The binder covers a mostly helical surface near the N-terminus of its target, an AsnC family transcriptional regulator from Pseudomonadota. Leucines lie there among polar and charged side chains. All structures and binding effects here come from computer modelling, not measurement.

Target sequence: MSDEIDQLLISALMQDSRSSLKTLASLSGLSSPSVAERIRKLEEREVIKGYTVEVDPKAFGYQLQAIIRIRPLPGQLQEVERQIQNIPQFTECDKVTGDDCFIARLHVRSIEQLDSLLDGLNAYAETNTSIIKKSPVKRRLPPMA

Starting binder: NDDETERVIRRADRIIRKTYMKLALRVAKVYAKLQKAARKLGTKAGEKLARKLHRQQIRAVLGINEGANQMVRLARRLIEEAAAQ

This is the structural model for those sequences.
Amino acid sequence: MSDEIDQLLISALMQDSRSSLKTLASLSGLSSPSVAERIRKLEEREVIKGYTVEVDPKAFGYQLQAIIRIRPLPGQLQEVERQIQNIPQFTECDKVTGDDCFIARLHVRSIEQLDSLLDGLNAYAETNTSIIKKSPVKRRLPPMA
Amino acid sequence: NDDETERVIRRADRIIRKTYMKLALRVAKVYAKLQKAARKLGTKAGEKLARKLHRQQIRAVLGINEGANQMVRLARRLIEEAAAQ
């Protein structure tokens, strides 16, 4: 995207997604209807995919996070994918190139819960689990320019 | 301890972003006043200046938002260093 006004609007919404049309209009030097139209077009084109809230899972007792590499046993790829989709403690999962591996993020309330979930998967997959010690980079947009 | 460090970092993040948003709004207002003054000249040169000031306003706000991102990264680094001592 090369439109600097659209970049400003996106940047401002990333700083505070509850920014009013009035605030965005002031920042951009456009009228509120012009800002609204630009935002509508960004949404229509799926440049803006949606709006959400960030919630700390620790508020619900999820004190531990893990990164798990999951390699399905021969013939088990679809079953493993189905199980990952149905275990809500998995909050992200990507299927990566190479050895048909899934890399997932898991939130658990205890090490016992983690062990229990891994035991269920180990019938269908090899797993390699790393407990997250620290997340030095919060999820963010790569540079627009 | 790591939880407390992260709480301090999150509070700093919120303060920094709120402060930089207020700055961006004040800067945008100055540019808007300058644009209005340029247009009141009623000349072709005045209109050209107003458009240049508008482009500068956009770039200034983008720069302030990037400054917020940079300050948040610095604050995290410094807080983590202090917590490690």

The binder's helix 1 crosses target T23 and L27, while its helix 2 runs along target E4, L8, S11 and Q15. Each variant edits the working design, meaning the best binder so far, and is compared with it.

Is I58->M, in helix 2, likely to hurt the interaction with the target?

Result: Yes, predicted binding weakens. Binder I58 packs against target E4, I5, L8 and S28, whereas the methionine variant cannot be placed reliably on the target. A branched, less flexible side chain may suit this site better. I58 stays.

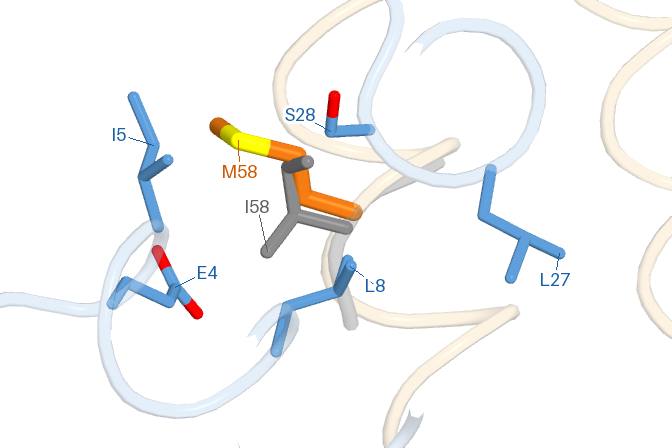
I58->M near target E4, I5, L8, L27 and S28, with the old side chain gray, the new one orange and target residues blue. Only one of the repeated predictions is pictured each time, with dashes for its possible hydrogen bonds; the text follows the consensus of the predictions, so the two can differ.

What is the verdict on N65->F, in helix 2?

Result: Strongly favourable; predicted binding rises sharply. The asparagine hydrogen-bonds to target S11 and Q15 and rests against Q15. Phenylalanine gives up those bonds but packs against S11, A12, Q15 and L27. Covering this partly nonpolar patch seems worth more than the polar bonds. F65 joins the working design.

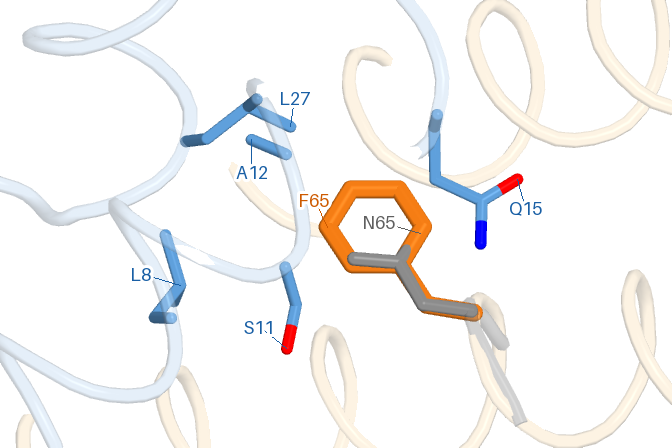
N65->F with target L8, S11, A12, Q15 and L27.

Good or bad for binding: A24->Y, in helix 1?

Result: Very bad, the model predicts. The alanine only grazes target L27, and with tyrosine no trustworthy complex emerges. There may be too little room for a large ring. A24 stays.

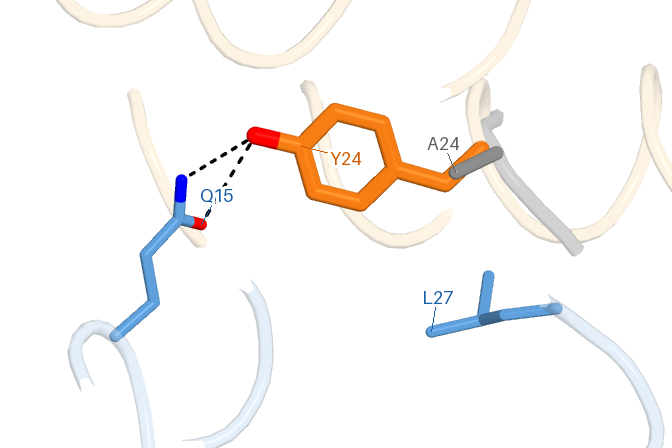
A24->Y with target Q15 and L27.

Are M21->N and A28->F together, both in helix 1, likely to hurt the interaction?

Result: Yes, predicted binding falls steeply. Both original side chains rest on target L27, and the variant has no dependable binding position. Lost nonpolar contact at 21 or crowding at 28 could be responsible, but the effects cannot be separated. Neither edit is kept.

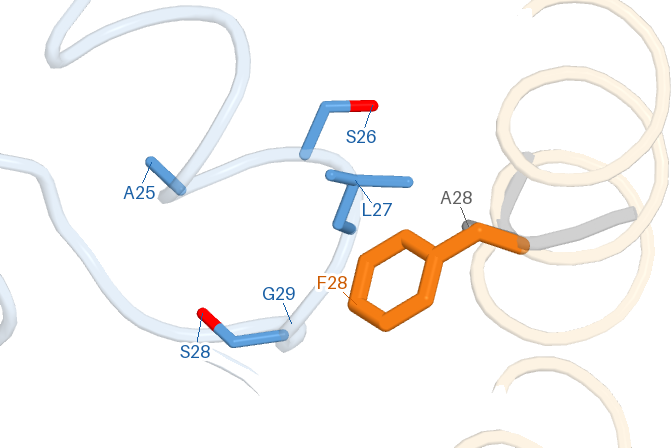
A28->F, with the variant laid onto the earlier design's pose, beside target A25, S26, L27, S28 and G29.

What verdict does K29->V, in helix 1, receive?

Result: Unfavourable; predicted binding goes down. Both side chains merely brush target S26, so contacts do not explain the drop. Valine's poorer fit to helices might contribute. K29 stays.

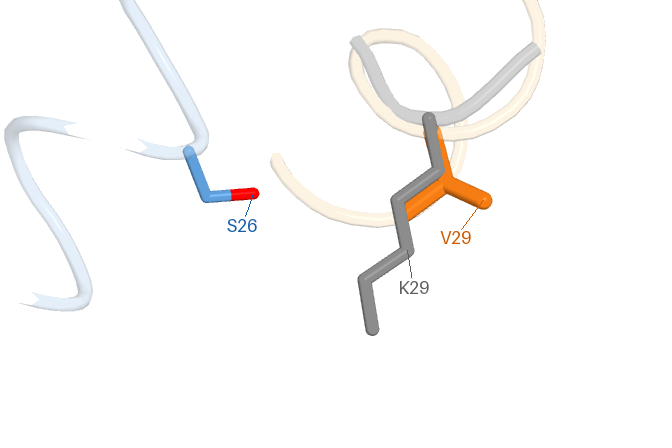
K29->V with target S26.

Is F65->V, in helix 2, good or bad for binding?

Result: Bad, by a large predicted margin. Valine keeps contact with target S11 and Q15 but loses A12 and L27. Binder M21 gains packing against target A12 and Q15, without making up the loss. Valine is nonpolar but apparently too short to span the patch. F65 stays.

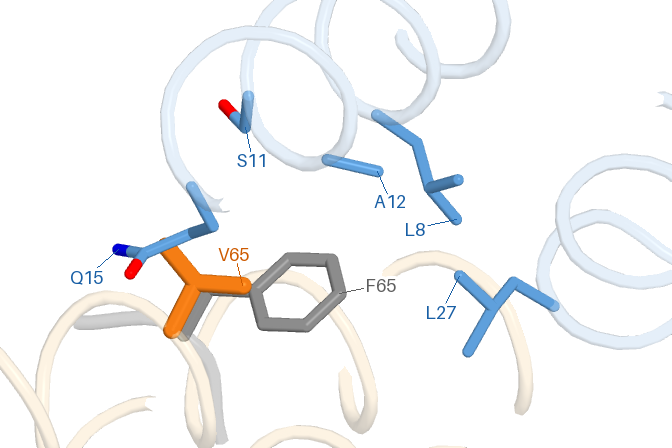
F65->V with target L8, S11, A12, Q15 and L27.

Would R26->K, in helix 1, be likely to hurt the interaction?

Result: No, predicted binding stays about the same. The edit preserves the positive charge, and neither side chain makes lasting contact with the target. The working design is unchanged.

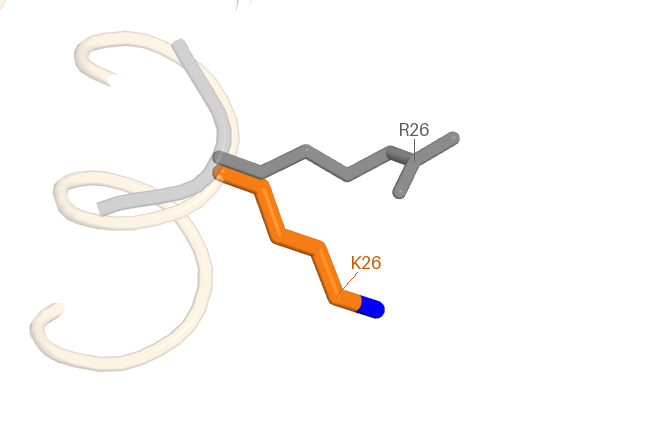
R26->K, with no target residue near enough to draw.

What is the verdict on F65->Y, in helix 2?

Result: Strongly unfavourable; predicted binding drops a long way. Tyrosine still packs against target S11, A12 and Q15 but loses L27, and binder N69 loses its hydrogen bond to target Q15. The added hydroxyl may be hard to accommodate, shifting the ring away from the leucine. F65 stays.

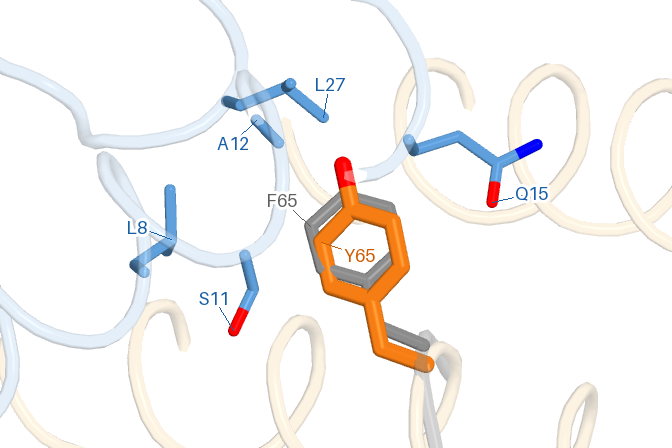
F65->Y with target L8, S11, A12, Q15 and L27.

Good or bad for binding: M21->H, in helix 1?

Result: Bad, according to the prediction. Methionine packs against target L27, while histidine only skims Q15, T23 and L27. Binder L25 loses target T23, binder F65 loses target Q15, and binder R17's hydrogen bond to Q15 gives way to one involving backbone. A flexible nonpolar chain probably fits here better than a polar ring. M21 stays.

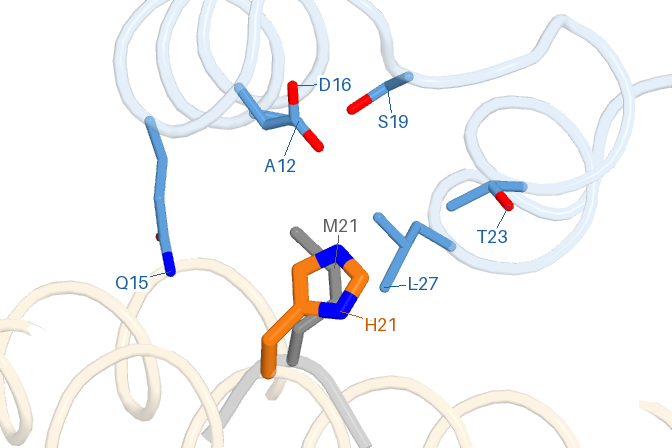
M21->H with target A12, Q15, D16, S19, T23 and L27.

Is A28->G, in helix 1, likely to hurt the interaction?

Result: Yes, binding is expected to weaken. Alanine's methyl group sits against target L27, whereas glycine just brushes S26. Removing the methyl probably costs both packing and helix stability. A28 stays.

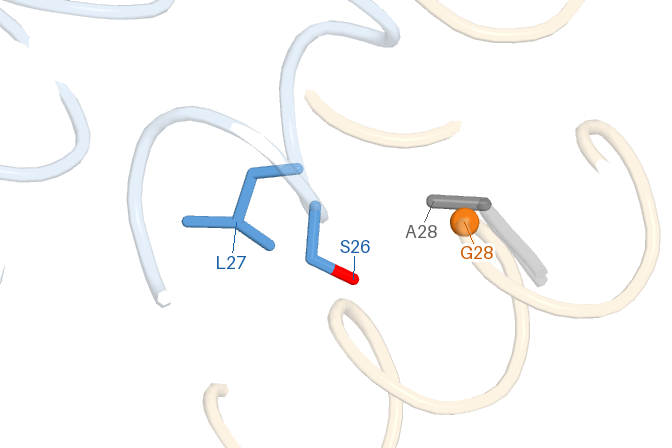
A28->G with target S26 and L27.

What verdict does A24->R, in helix 1, receive?

Result: Unfavourable; computed binding declines. Where alanine grazes target L27, arginine hydrogen-bonds to target Q15. However, binder R17 exchanges its own bond to Q15 for packing, binder L25 loses target T23, and binder F65 loses target L27. As with tyrosine, bulk at 24 seems to disturb the fit. A24 stays.

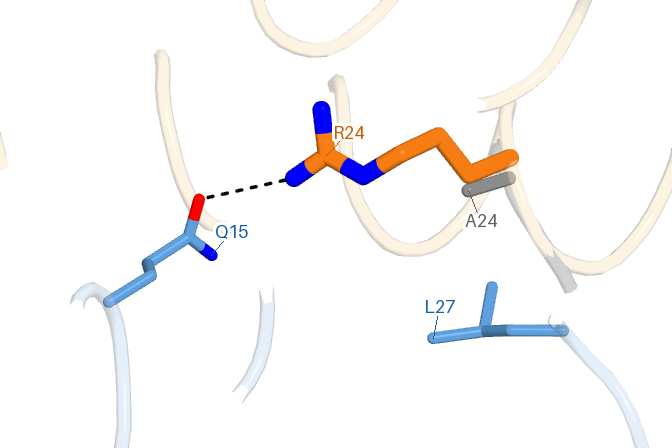
A24->R with target Q15 and L27.

Is L25->W, in helix 1, good or bad for binding?

Result: Bad; predicted binding is weaker. Leucine packs against target T23 and L27, but tryptophan makes only glancing contact with S26 and L27. Binder M21 and F65 both lose target L27, although M21 gains target A12. The large ring may prevent the binder from closing around the leucine. L25 stays.

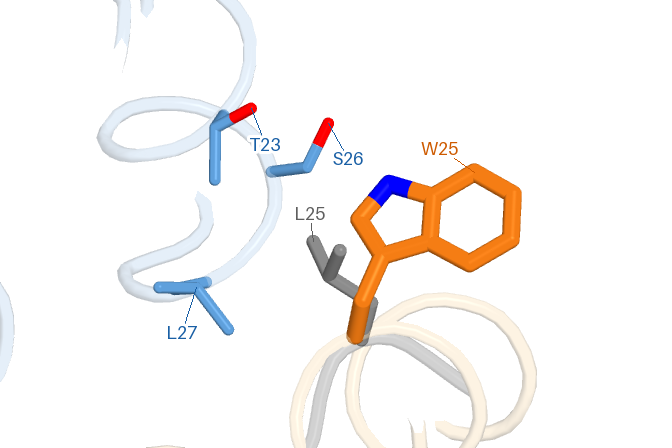
L25->W with target T23, S26 and L27.

Would R73->A, in helix 2, be likely to hurt the interaction?

Result: No, predicted binding is essentially flat. The arginine lies near the like charge of target R140, while alanine has no stable target contact. Any repulsion between the arginines seems to matter little. The working design keeps R73.

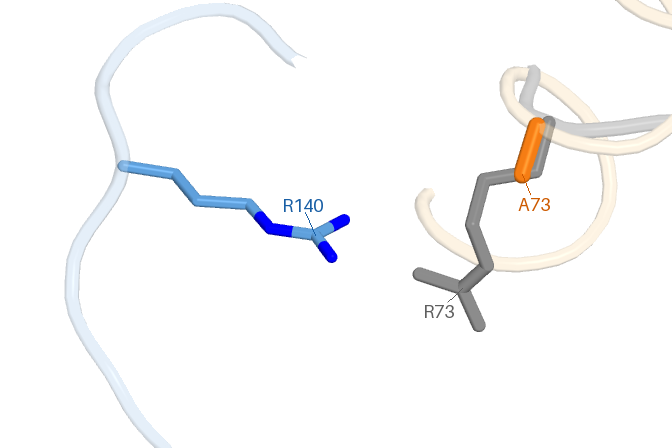
R73->A with target R140.

What is the verdict on L34->K, in helix 1?

Result: Favourable; predicted binding goes up. Neither residue touches the target consistently, so contacts do not account for the gain. Lysine may suit an exposed position, or complement the acidic residues near the target's N-terminus from a distance. K34 is carried forward alongside F65.

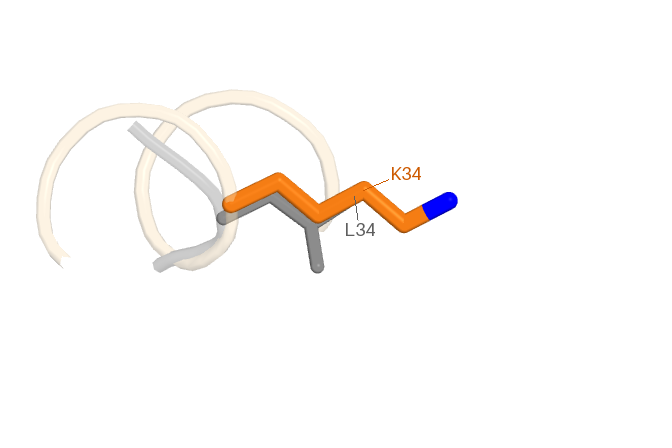
L34->K, with no target residue near enough to draw.

Good or bad for binding: R26->K in helix 1 together with Q70->E in helix 2?

Result: Good; modelled binding improves. Neither position has lasting target contact before or after, leaving the gain unexplained. R26->K alone makes little difference before K34 is present, which hints at a role for the new negative charge at 70, but Q70->E is never tested alone. Both edits enter the working design.

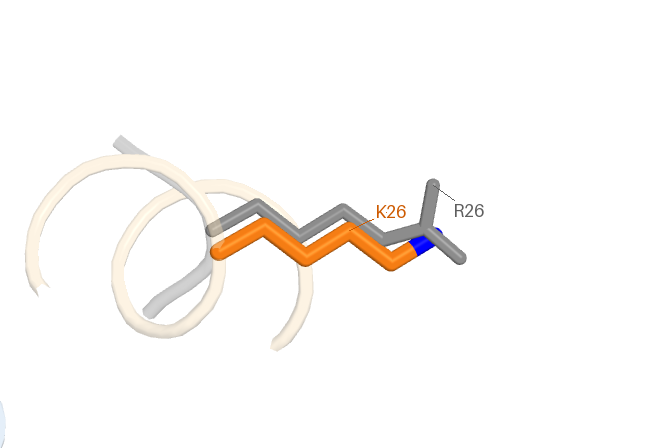
R26->K, with no target residue near enough to draw.

Are A28->S in helix 1 and R59->K in helix 2, taken together, likely to hurt the interaction?

Result: Yes, predicted binding decreases. Serine trades alanine's packing on target L27 for faint contact with S26 and L27. Lysine retains the salt bridge to target E4 but loses arginine's packing against it. Either loss could matter, and neither edit is kept.

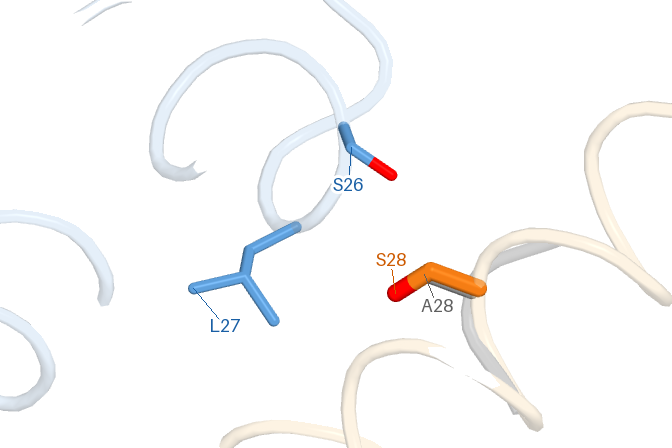
A28->S with target S26 and L27.

The best design overall carries R26->K, L34->K, N65->F and Q70->E. It is predicted to bind far better than the starting binder, with a confidently modelled interface.

Final binder: NDDETERVIRRADRIIRKTYMKLALKVAKVYAKKQKAARKLGTKAGEKLARKLHRQQIRAVLGIFEGANEMVRLARRLIEEAAAQ

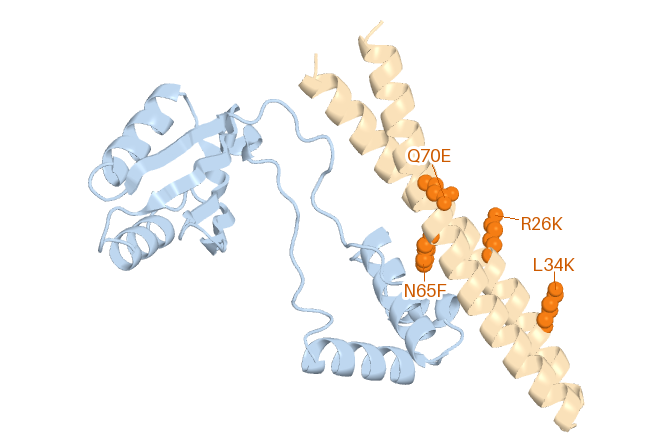
The whole final complex, with the target pale blue, the binder pale orange and side chains that differ from the start as orange spheres.

For this target, the predictions favour close nonpolar packing around its L27 and L8. Phenylalanine at binder position 65 gives the largest predicted gain, spanning target S11, A12, Q15 and L27, and both valine and tyrosine fall well short of it. Around target L27, the binder does best with flexible methionine at 21, leucine at 25 and small alanines at 24 and 28. Branched I58 is preferred to methionine beside target L8, which binder V61 and L62, both untested, also cover.

Polar contacts border this core in the final model. Binder R17 and N69 hydrogen-bond to target Q15, binder H54 and Q57 bond to the target backbone from S26 to S28, and binder D3 and R59 form salt bridges with target K58 and E4, respectively. Their individual value is not isolated here. Away from the interface, the predictions favour binder K34, and K26 with E70, for uncertain reasons. They argue against bulk at binder 24 or 25, histidine at 21, glycine at 28, valine at 29, and any edit that loosens the packing around target L27.